# Nanobody design against ribonuclease VapC

The target is the bacterial ribonuclease VapC, or possibly one domain of it: MIVLDTSVISEIFRPSPEPRVVEWLVSLTGDVAITSIALAELLAGVRRLPDGRRKDELAQRIGEAIAPYRGSRSVLAFDDDAAERYAEVLVSREAAGAPVGTAEAQIAAICLAHGATCATRNVKDFQHTGVELVDPWKGDA

The starting nanobody, numbered sequentially along its chain: QVQLVESGGGLVQAGGSLRLSCAASGFTISNYNMAWYRQAPGKEREWVAAILVFFGLTKYADSVKGRFTISRDNAKNTVYLQMNSLKPEDTAVYYCYVAYDGGYWGQGTQVTVSA

The predicted pose of the binder on its target:
Amino acid sequence: MIVLDTSVISEIFRPSPEPRVVEWLVSLTGDVAITSIALAELLAGVRRLPDGRRKDELAQRIGEAIAPYRGSRSVLAFDDDAAERYAEVLVSREAAGAPVGTAEAQIAAICLAHGATCATRNVKDFQHTGVELVDPWKGDA
Amino acid sequence: QVQLVESGGGLVQAGGSLRLSCAASGFTISNYNMAWYRQAPGKEREWVAAILVFFGLTKYADSVKGRFTISRDNAKNTVYLQMNSLKPEDTAVYYCYVAYDGGYWGQGTQVTVSA
């Protein structure tokens, strides 16, 4: 299973996404999902856009894309198993002396709970979490 | 046994339209990411359009955006590329691709756009 973090999801929804990232996504054969945390960040980002046609169109596109997948395996919740992994992530990052943001820790926890690889542009934000990582902009890092 | 069969290529004047078809067998198209690529003489193969399982998204290369549309008919197990406002630069062999079993390519169909 591959979980896309907010950086990858945001790229996919851009008008002119990086071709390397699109081709990487096309090459995937297994399950692809996002976390409810990354979804929340995406939706919040849209709400922060200036009021207008661009904001309205993007909100509609994302809403239509998500609607068939609500409550499915394509959107992964931060549940009680993820909560246990989250505690492990926080302690591991503290032991490594490396700061971790709350959203990154939650995404990492969800990935660990599902045995998933996290696709992200920001590989360093997930170091020392125990999550397998891939950077679609730089190949199979 | 996986098979991708492209059709619908041909000769067309600039400004014209063509619809390419990729009939798939040996797998269900709705379960896999699929794409169209093209290769012009003396050039590397380039990505043109994709249709993703992930949220049912469609994506296009900048050179074709607004002119080409990828779609699928699950009942016919077929992917389409509608090509409008064709330019001589669109002249190429067009290939259907599926991310099944490490990737599979069709045989290609020639599109030639005359000035």

All structures and binding outcomes here come from computation, and none is an experimental measurement.

## CDR2 and the target's nonpolar surface

Q: What happens when the starting nanobody's CDR2 takes F to S at position 55 and L to P at position 57?

A: The result is a large predicted loss, with no reliable bound pose. Binder F55 originally lies against target I34, A65, I66 and Y69, and binder L57 against target F13. Serine probably covers this nonpolar surface poorly, and proline may distort the loop. The starting design remains the parent sequence, the best so far and the basis for the next design.

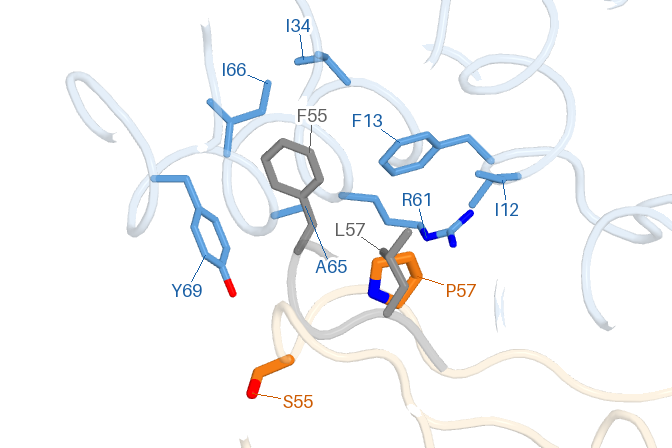
Substitutions F55S and L57P are laid onto the parent's pose near target F13, I34 and Y69, with old side chains gray, new ones orange and target residues blue. Each close-up shows one of several predicted models, with close polar atoms joined by dashes; the text goes by what most predictions agree on, which may be fewer bonds.

Q: How does L to M at position 57 fare alongside D to R at position 101?

A: This design comes out ahead in the prediction and becomes the parent sequence. Binder M57 keeps the contact with target F13 and also reaches target I12, although binder F54 loses target I34. Position 101, in CDR3, has no stable contact either way. Flexible, nonpolar methionine plausibly fits better, but the two substitutions are not tested separately.

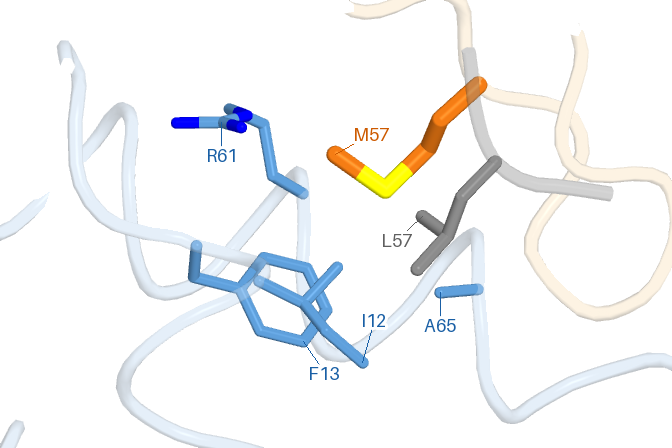
L57M is shown beside target I12 and F13.

Q: What follows from F to W at position 54 and Y to H at position 100?

A: A predicted loss follows, so the parent stays. Binder W54 meets target V32 as F54 does, but lacks its backbone hydrogen bond to target Y69. Either residue at CDR3 position 100 only grazes target T29, and binder A35 loses target V26. The larger ring appears to add nothing in this pose.

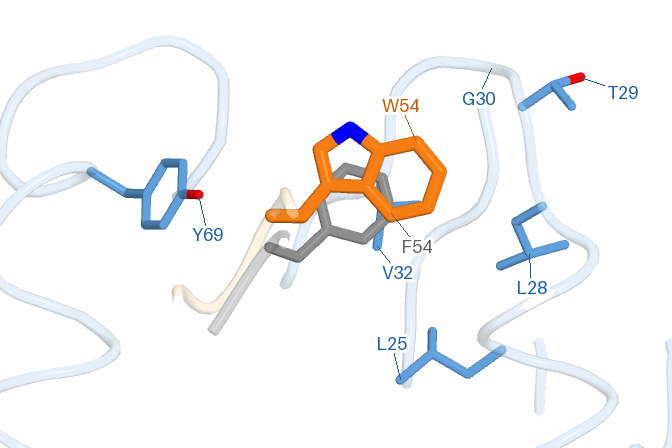
F54W is shown with target L28, V32 and Y69.

Q: What about V to A at position 53, F to W at position 54 and G to S at position 102?

A: The design falls far behind in the prediction and has no dependable pose. In the parent, which is retained, binder V53 only brushes target Y69 and binder G102 has no stable contact. Disturbing adjacent CDR2 residues may unsettle the loop, but the contacts do not identify a cause.

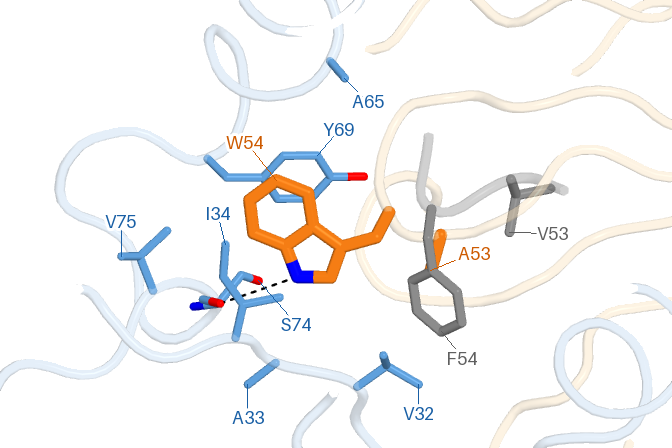
F54W and V53A are shown near target V32, I34 and Y69.

Q: How does N to S at position 31 combine with F to W at position 54?

A: The pair gives a predicted loss and is dropped. Position 31, in CDR1, has no lasting contact before or after. Binder W54 spreads across target V32, A33, I34, Y69 and S74, yet the backbone hydrogen bond to target Y69 disappears. Wider contact alone does not ensure a better prediction.

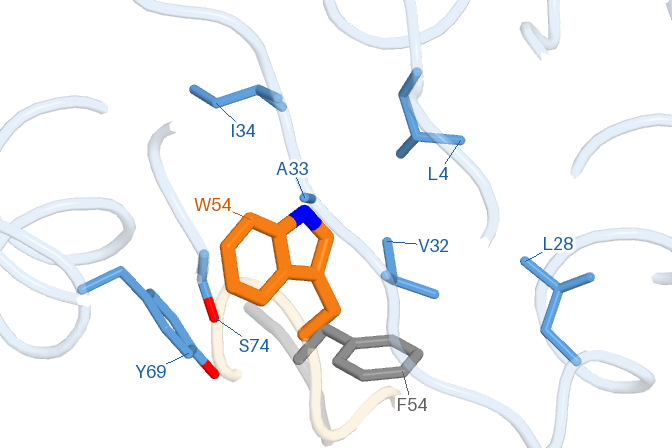
F54W is shown among target V32, A33, I34, Y69 and S74.

Q: What is the effect of N to K at position 33 and M to W at position 57?

A: The predicted loss is large, no credible pose emerges, and the parent stands. Binder N33, in CDR1, rests against target V26 and hydrogen-bonds to the backbone of target L25. Long, charged lysine may be unable to copy that short polar link, while tryptophan may crowd target I12 and F13.

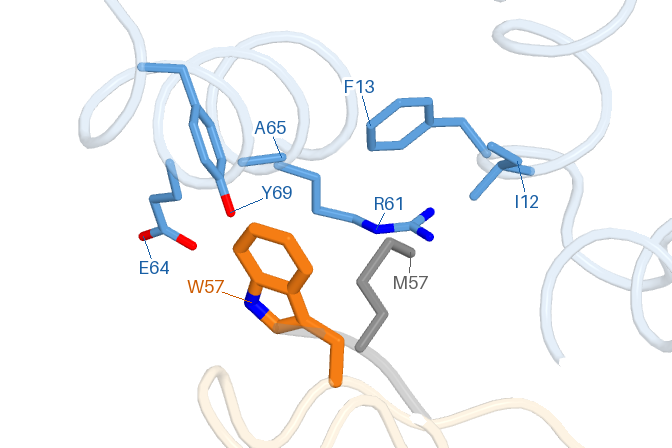
M57W is laid onto the parent's pose near target I12 and F13.

Q: Where do F to H at position 54 and F to I at position 55 leave the design?

A: They leave it behind in the prediction, and neither is kept. Binder H54 retains the contacts with target V32 and Y69, adding target L28 and a hydrogen bond to the backbone of target G30. Binder I55 keeps target I12 but trades target L4 and A65 for Y69. Losing phenylalanine's reach may outweigh the new polar contact.

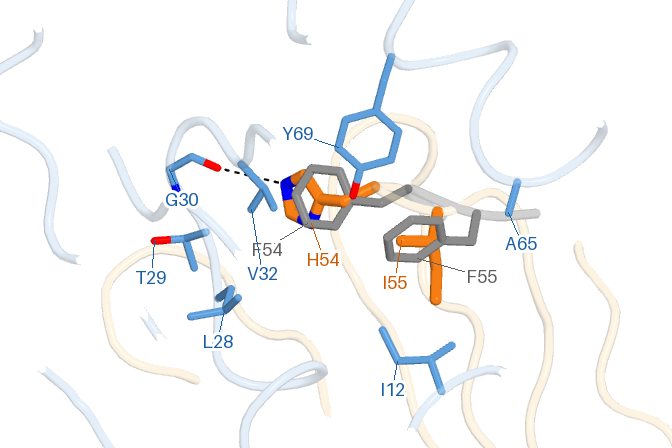
F54H and F55I are shown with target I12, G30, V32 and Y69.

## The flanks of CDR2

Q: What comes of A to N at position 35, L to E at position 52 and K to R at position 59?

A: A large predicted loss comes of them, without a trustworthy pose, so the parent is unchanged. Binder A35 and L52 both touch target V26, and L52 also meets target L25. Polar or charged groups probably suit these greasy side chains poorly. Arginine also preserves the positive charge that binder K59 holds near target R61.

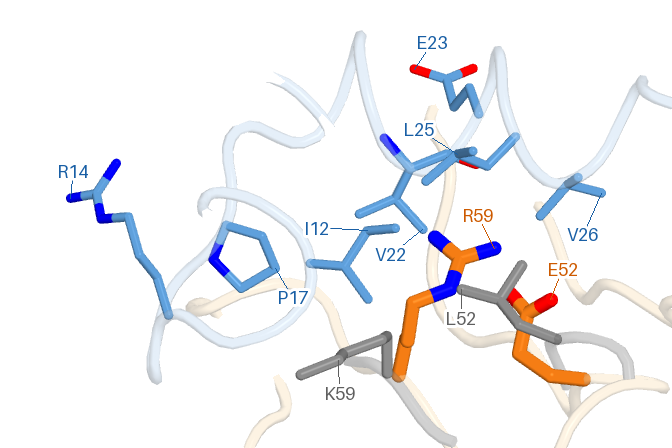
K59R and L52E are laid onto the parent's pose near target I12, L25 and V26.

Q: What happens with M to A at position 34 and F to W at position 54?

A: The prediction shows a gain, and both substitutions enter the parent sequence. Binder W54 contacts target V32, I34, Y69 and S74, keeps the backbone hydrogen bond to Y69, and forms another to the backbone of V32. Binder L52 gains target I12 and binder F55 gains target F13 and L25, while binder A99 loses target S27.

Binder position 34 makes no stable contact and usually points into a nanobody's core. Since the earlier W54 designs fall behind, alanine here may let the loop seat tryptophan differently, though that is an inference.

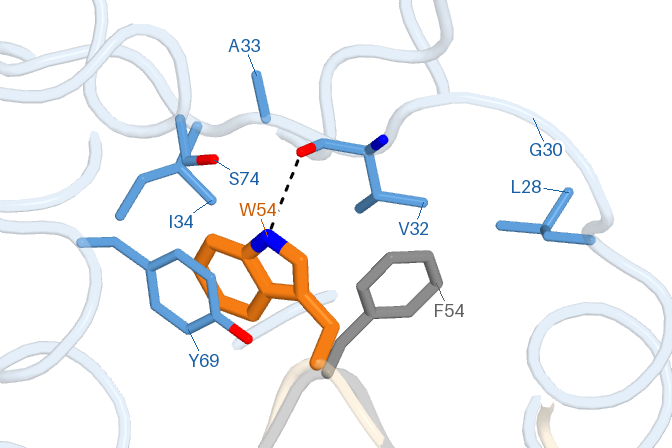
F54W is shown against target V32, I34, Y69 and S74.

Q: How do T to E at position 58, K to P at position 59 and G to S at position 102 perform?

A: Together they come out ahead in the prediction and are carried forward. Binder P59 sits against target V22, giving up lysine's contact and hydrogen bond with target I12 but removing a positive charge near target R61. Binder E58 and S102 have no stable contacts, and binder Y97 loses target S27. Reduced repulsion is a plausible explanation, although no substitution is isolated.

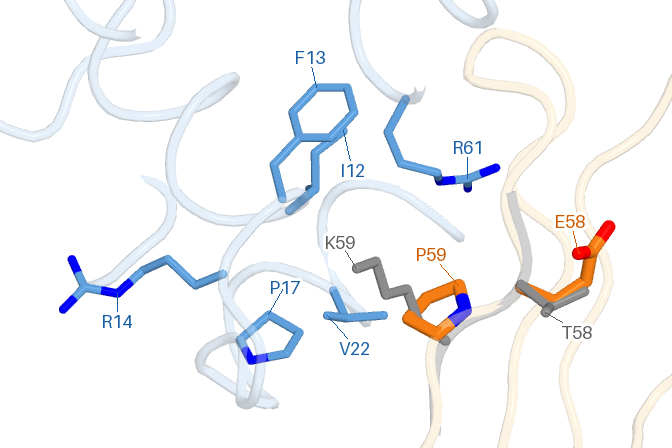
K59P and T58E are shown near target I12, V22 and R61.

## The edges of the interface

Q: What results from I to S at position 29, V to A at position 53 and Y to H at position 100?

A: The prediction is essentially unchanged, and the parent is kept. Binder position 29 has no stable contact, position 53 still skims target Y69, and H100 just brushes target T29. Hydrogen bonds appear from binder N33 to target L28 and binder Y37 to target E23, while binder F55 loses target L25. The substituted side chains seem peripheral.

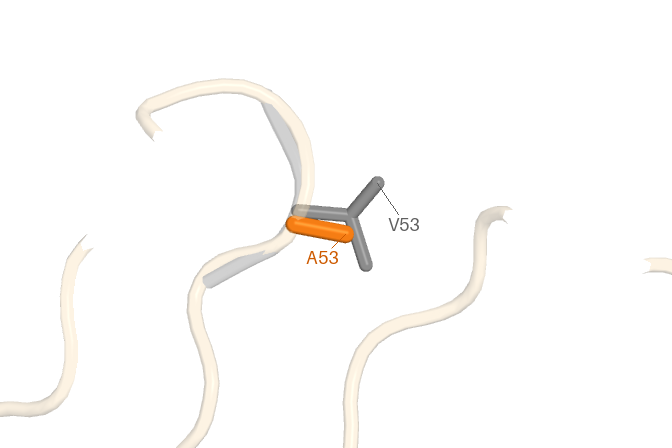
V53A is shown with no target residue close enough to draw.

Q: And S to N at position 30 with Y to H at position 100?

A: This design finishes about level in the prediction and does not replace the parent. Neither binder position holds a lasting target contact before or after, which probably explains the tolerance.

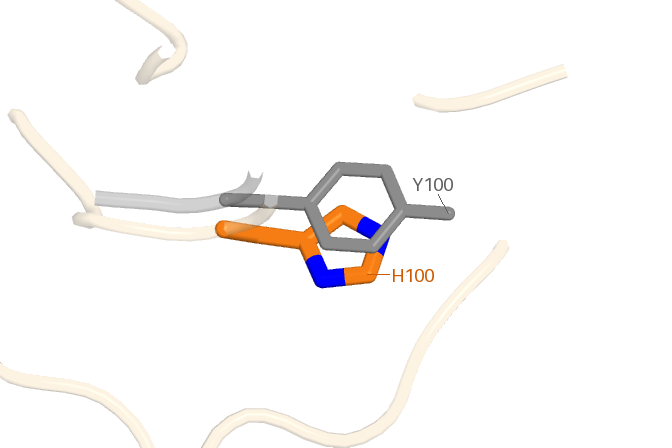
Y100H is shown without any target residue in drawing range.

## The CDR2 tip and the target helix around V26

Q: What do F to V at position 55, A to F at position 99 and R to G at position 101 do?

A: They produce a large predicted loss and are discarded. Binder F55 reaches target L4, I9, I12 and L25, whereas V55 merely grazes target A65 and Y69. Binder W54 also loses its hydrogen bond to target V32. Binder F99 settles against target S27 and T29, and position 101 still only brushes T29. Valine is probably too short for the nonpolar patch.

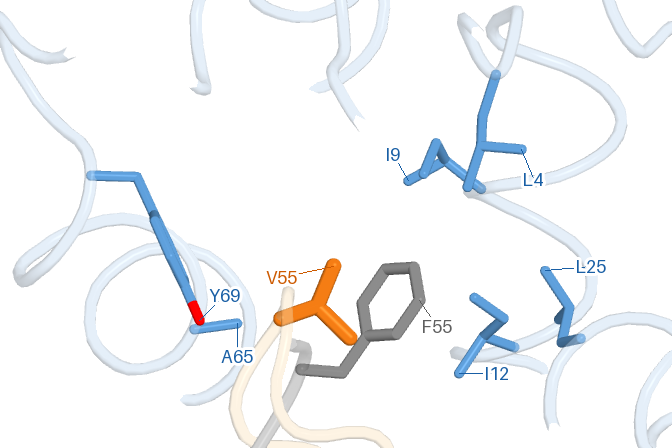
F55V is shown near target L4, I9, I12 and L25.

Q: How does the design fare with A to L at position 34, A to L at position 35 and W to V at position 54?

A: It lands far behind in the prediction, with no convincing pose, and the parent remains. Valine cannot supply the ring that binder W54 spreads over target V32, I34, I66 and Y69, or its side-chain hydrogen bond. Leucine may also crowd target V26 at binder position 35, or alter the nanobody's core at position 34.

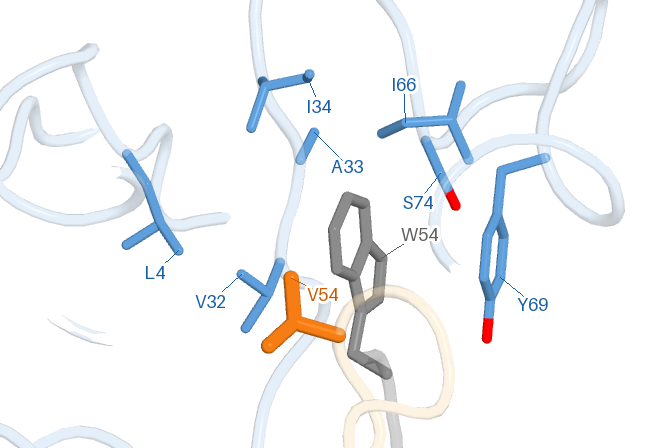
W54V is shown with target V32, I34, I66 and Y69.

Q: What follows F to W at position 55, Y to E at position 97 and A to V at position 99?

A: The outcome is a predicted loss, so none is adopted. Binder W55 keeps target L4 but leaves I9, I12 and L25 for target I34, A65, I66 and Y69. Binder W54 loses target I34 and I66, suggesting that the rings compete for space. Binder E97 scarcely reaches target V26, which Y97 covers, while binder V99 gains firmer contact with target V26 and S27.

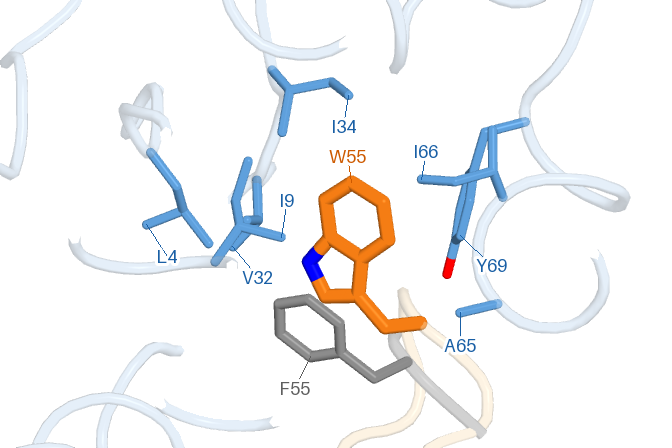
F55W is shown among target L4, I34, I66 and Y69.

Q: What is the outcome of W to L at position 54 and A to I at position 99?

A: The pair trails far behind in the prediction, leaving the parent in place. Binder L54 still meets target V32 and Y69 but loses target I34, I66 and both hydrogen bonds. Binder F55 loses target L25. Binder I99 lies against target V26, S27 and T29, and binder Y37 and V53 gain hydrogen bonds, apparently without making up for the missing ring.

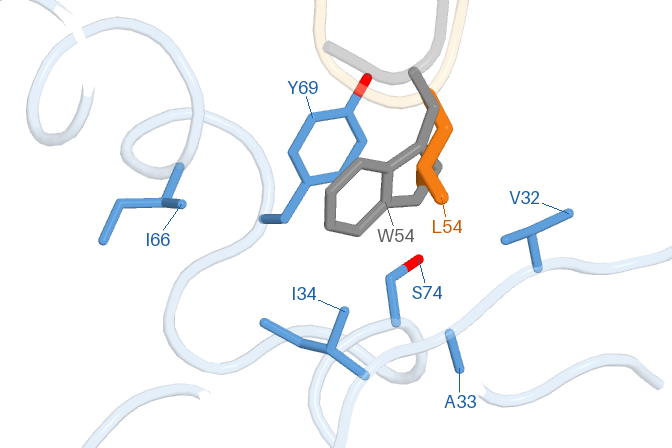
W54L is shown near target V32, I34 and Y69.

Q: What happens with L to F at position 52 and W to F at position 54?

A: There is no clear predicted change, and the parent carries on. Binder F52 keeps target L25 and V26 but loses I12. Binder F54 gives up tryptophan's hydrogen bonds and lies against target L25, L28, V32 and R73. New hydrogen bonds from binder N33, Y37 and G56 to target L28, E23 and E64, respectively, may compensate.

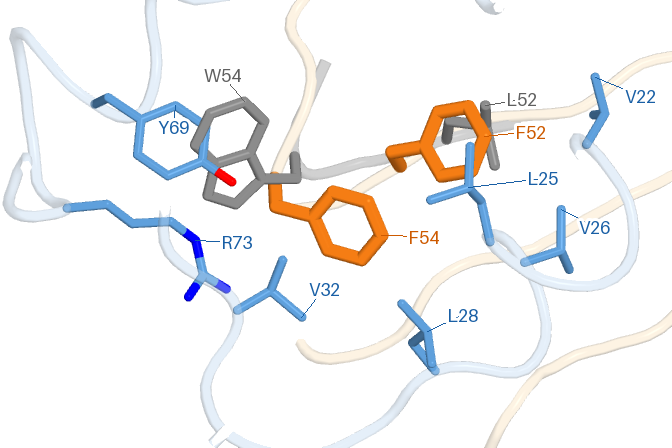
W54F and L52F are shown with target L25, V26, V32 and R73.

Q: How do A to P at position 35 and Y to D at position 97 fare?

A: They bring a large predicted loss and are not kept. Binder P35 still touches target V26, but binder D97 loses that contact. Binder W54 loses target I34, I66 and its hydrogen bond to Y69, while binder F55 picks up I34 and binder V53 bonds to Y69. A short acid probably covers valine poorly, and proline may strain the strand.

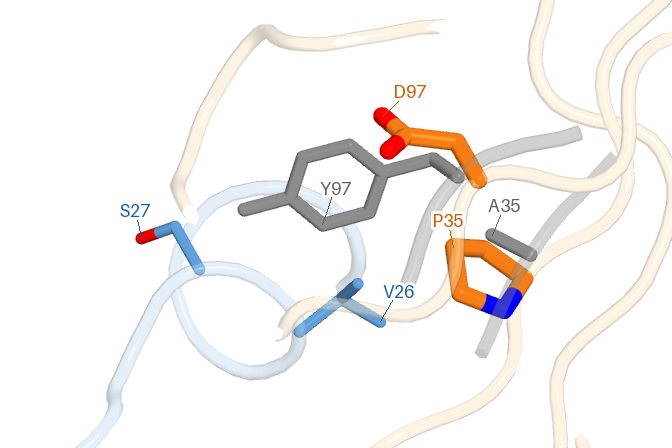
A35P and Y97D are shown beside target V26 and S27.

## The whole interface

The best design overall is the last parent sequence, far ahead of the start in the prediction and with a confidently modelled interface: QVQLVESGGGLVQAGGSLRLSCAASGFTISNYNAAWYRQAPGKEREWVAAILVWFGMEPYADSVKGRFTISRDNAKNTVYLQMNSLKPEDTAVYYCYVAYRSGYWGQGTQVTVSA

It carries M to A at position 34, F to W at 54, L to M at 57, T to E at 58, K to P at 59, D to R at 101 and G to S at 102.

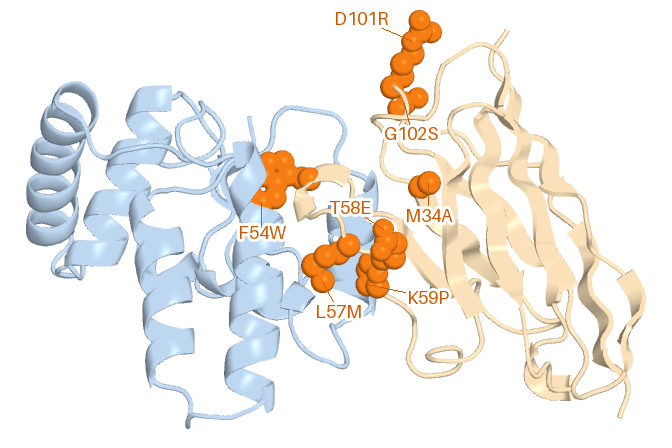
The final complex shows the target in pale blue, the binder in pale orange and side chains that differ from the start as orange spheres.

The predictions favor a nonpolar CDR2 with an aromatic tip. Binder F55 covers target L4, I9, I12 and L25, and flexible M57 covers target I12 and F13. Binder W54 spans target V32, I34, I66 and Y69, but is favored only in designs with binder A34. Phenylalanine at 54 does about as well when paired with binder F52.

Around target V26, the predictions favor small A35, nonpolar L52, aromatic Y97 and N33, which hydrogen-bonds to the target backbone. Binder W47 and P59 meet target V22, with P59 placing no charge near target R61. Binder D62 and K65 add hydrogen bonds to target S16 and P15.

The features to avoid, all inferred from combined substitutions, are non-aromatic residues at binder positions 54 and 55, tryptophan at 55 or 57, replacements for A35, and charged side chains at 33, 52 or 97.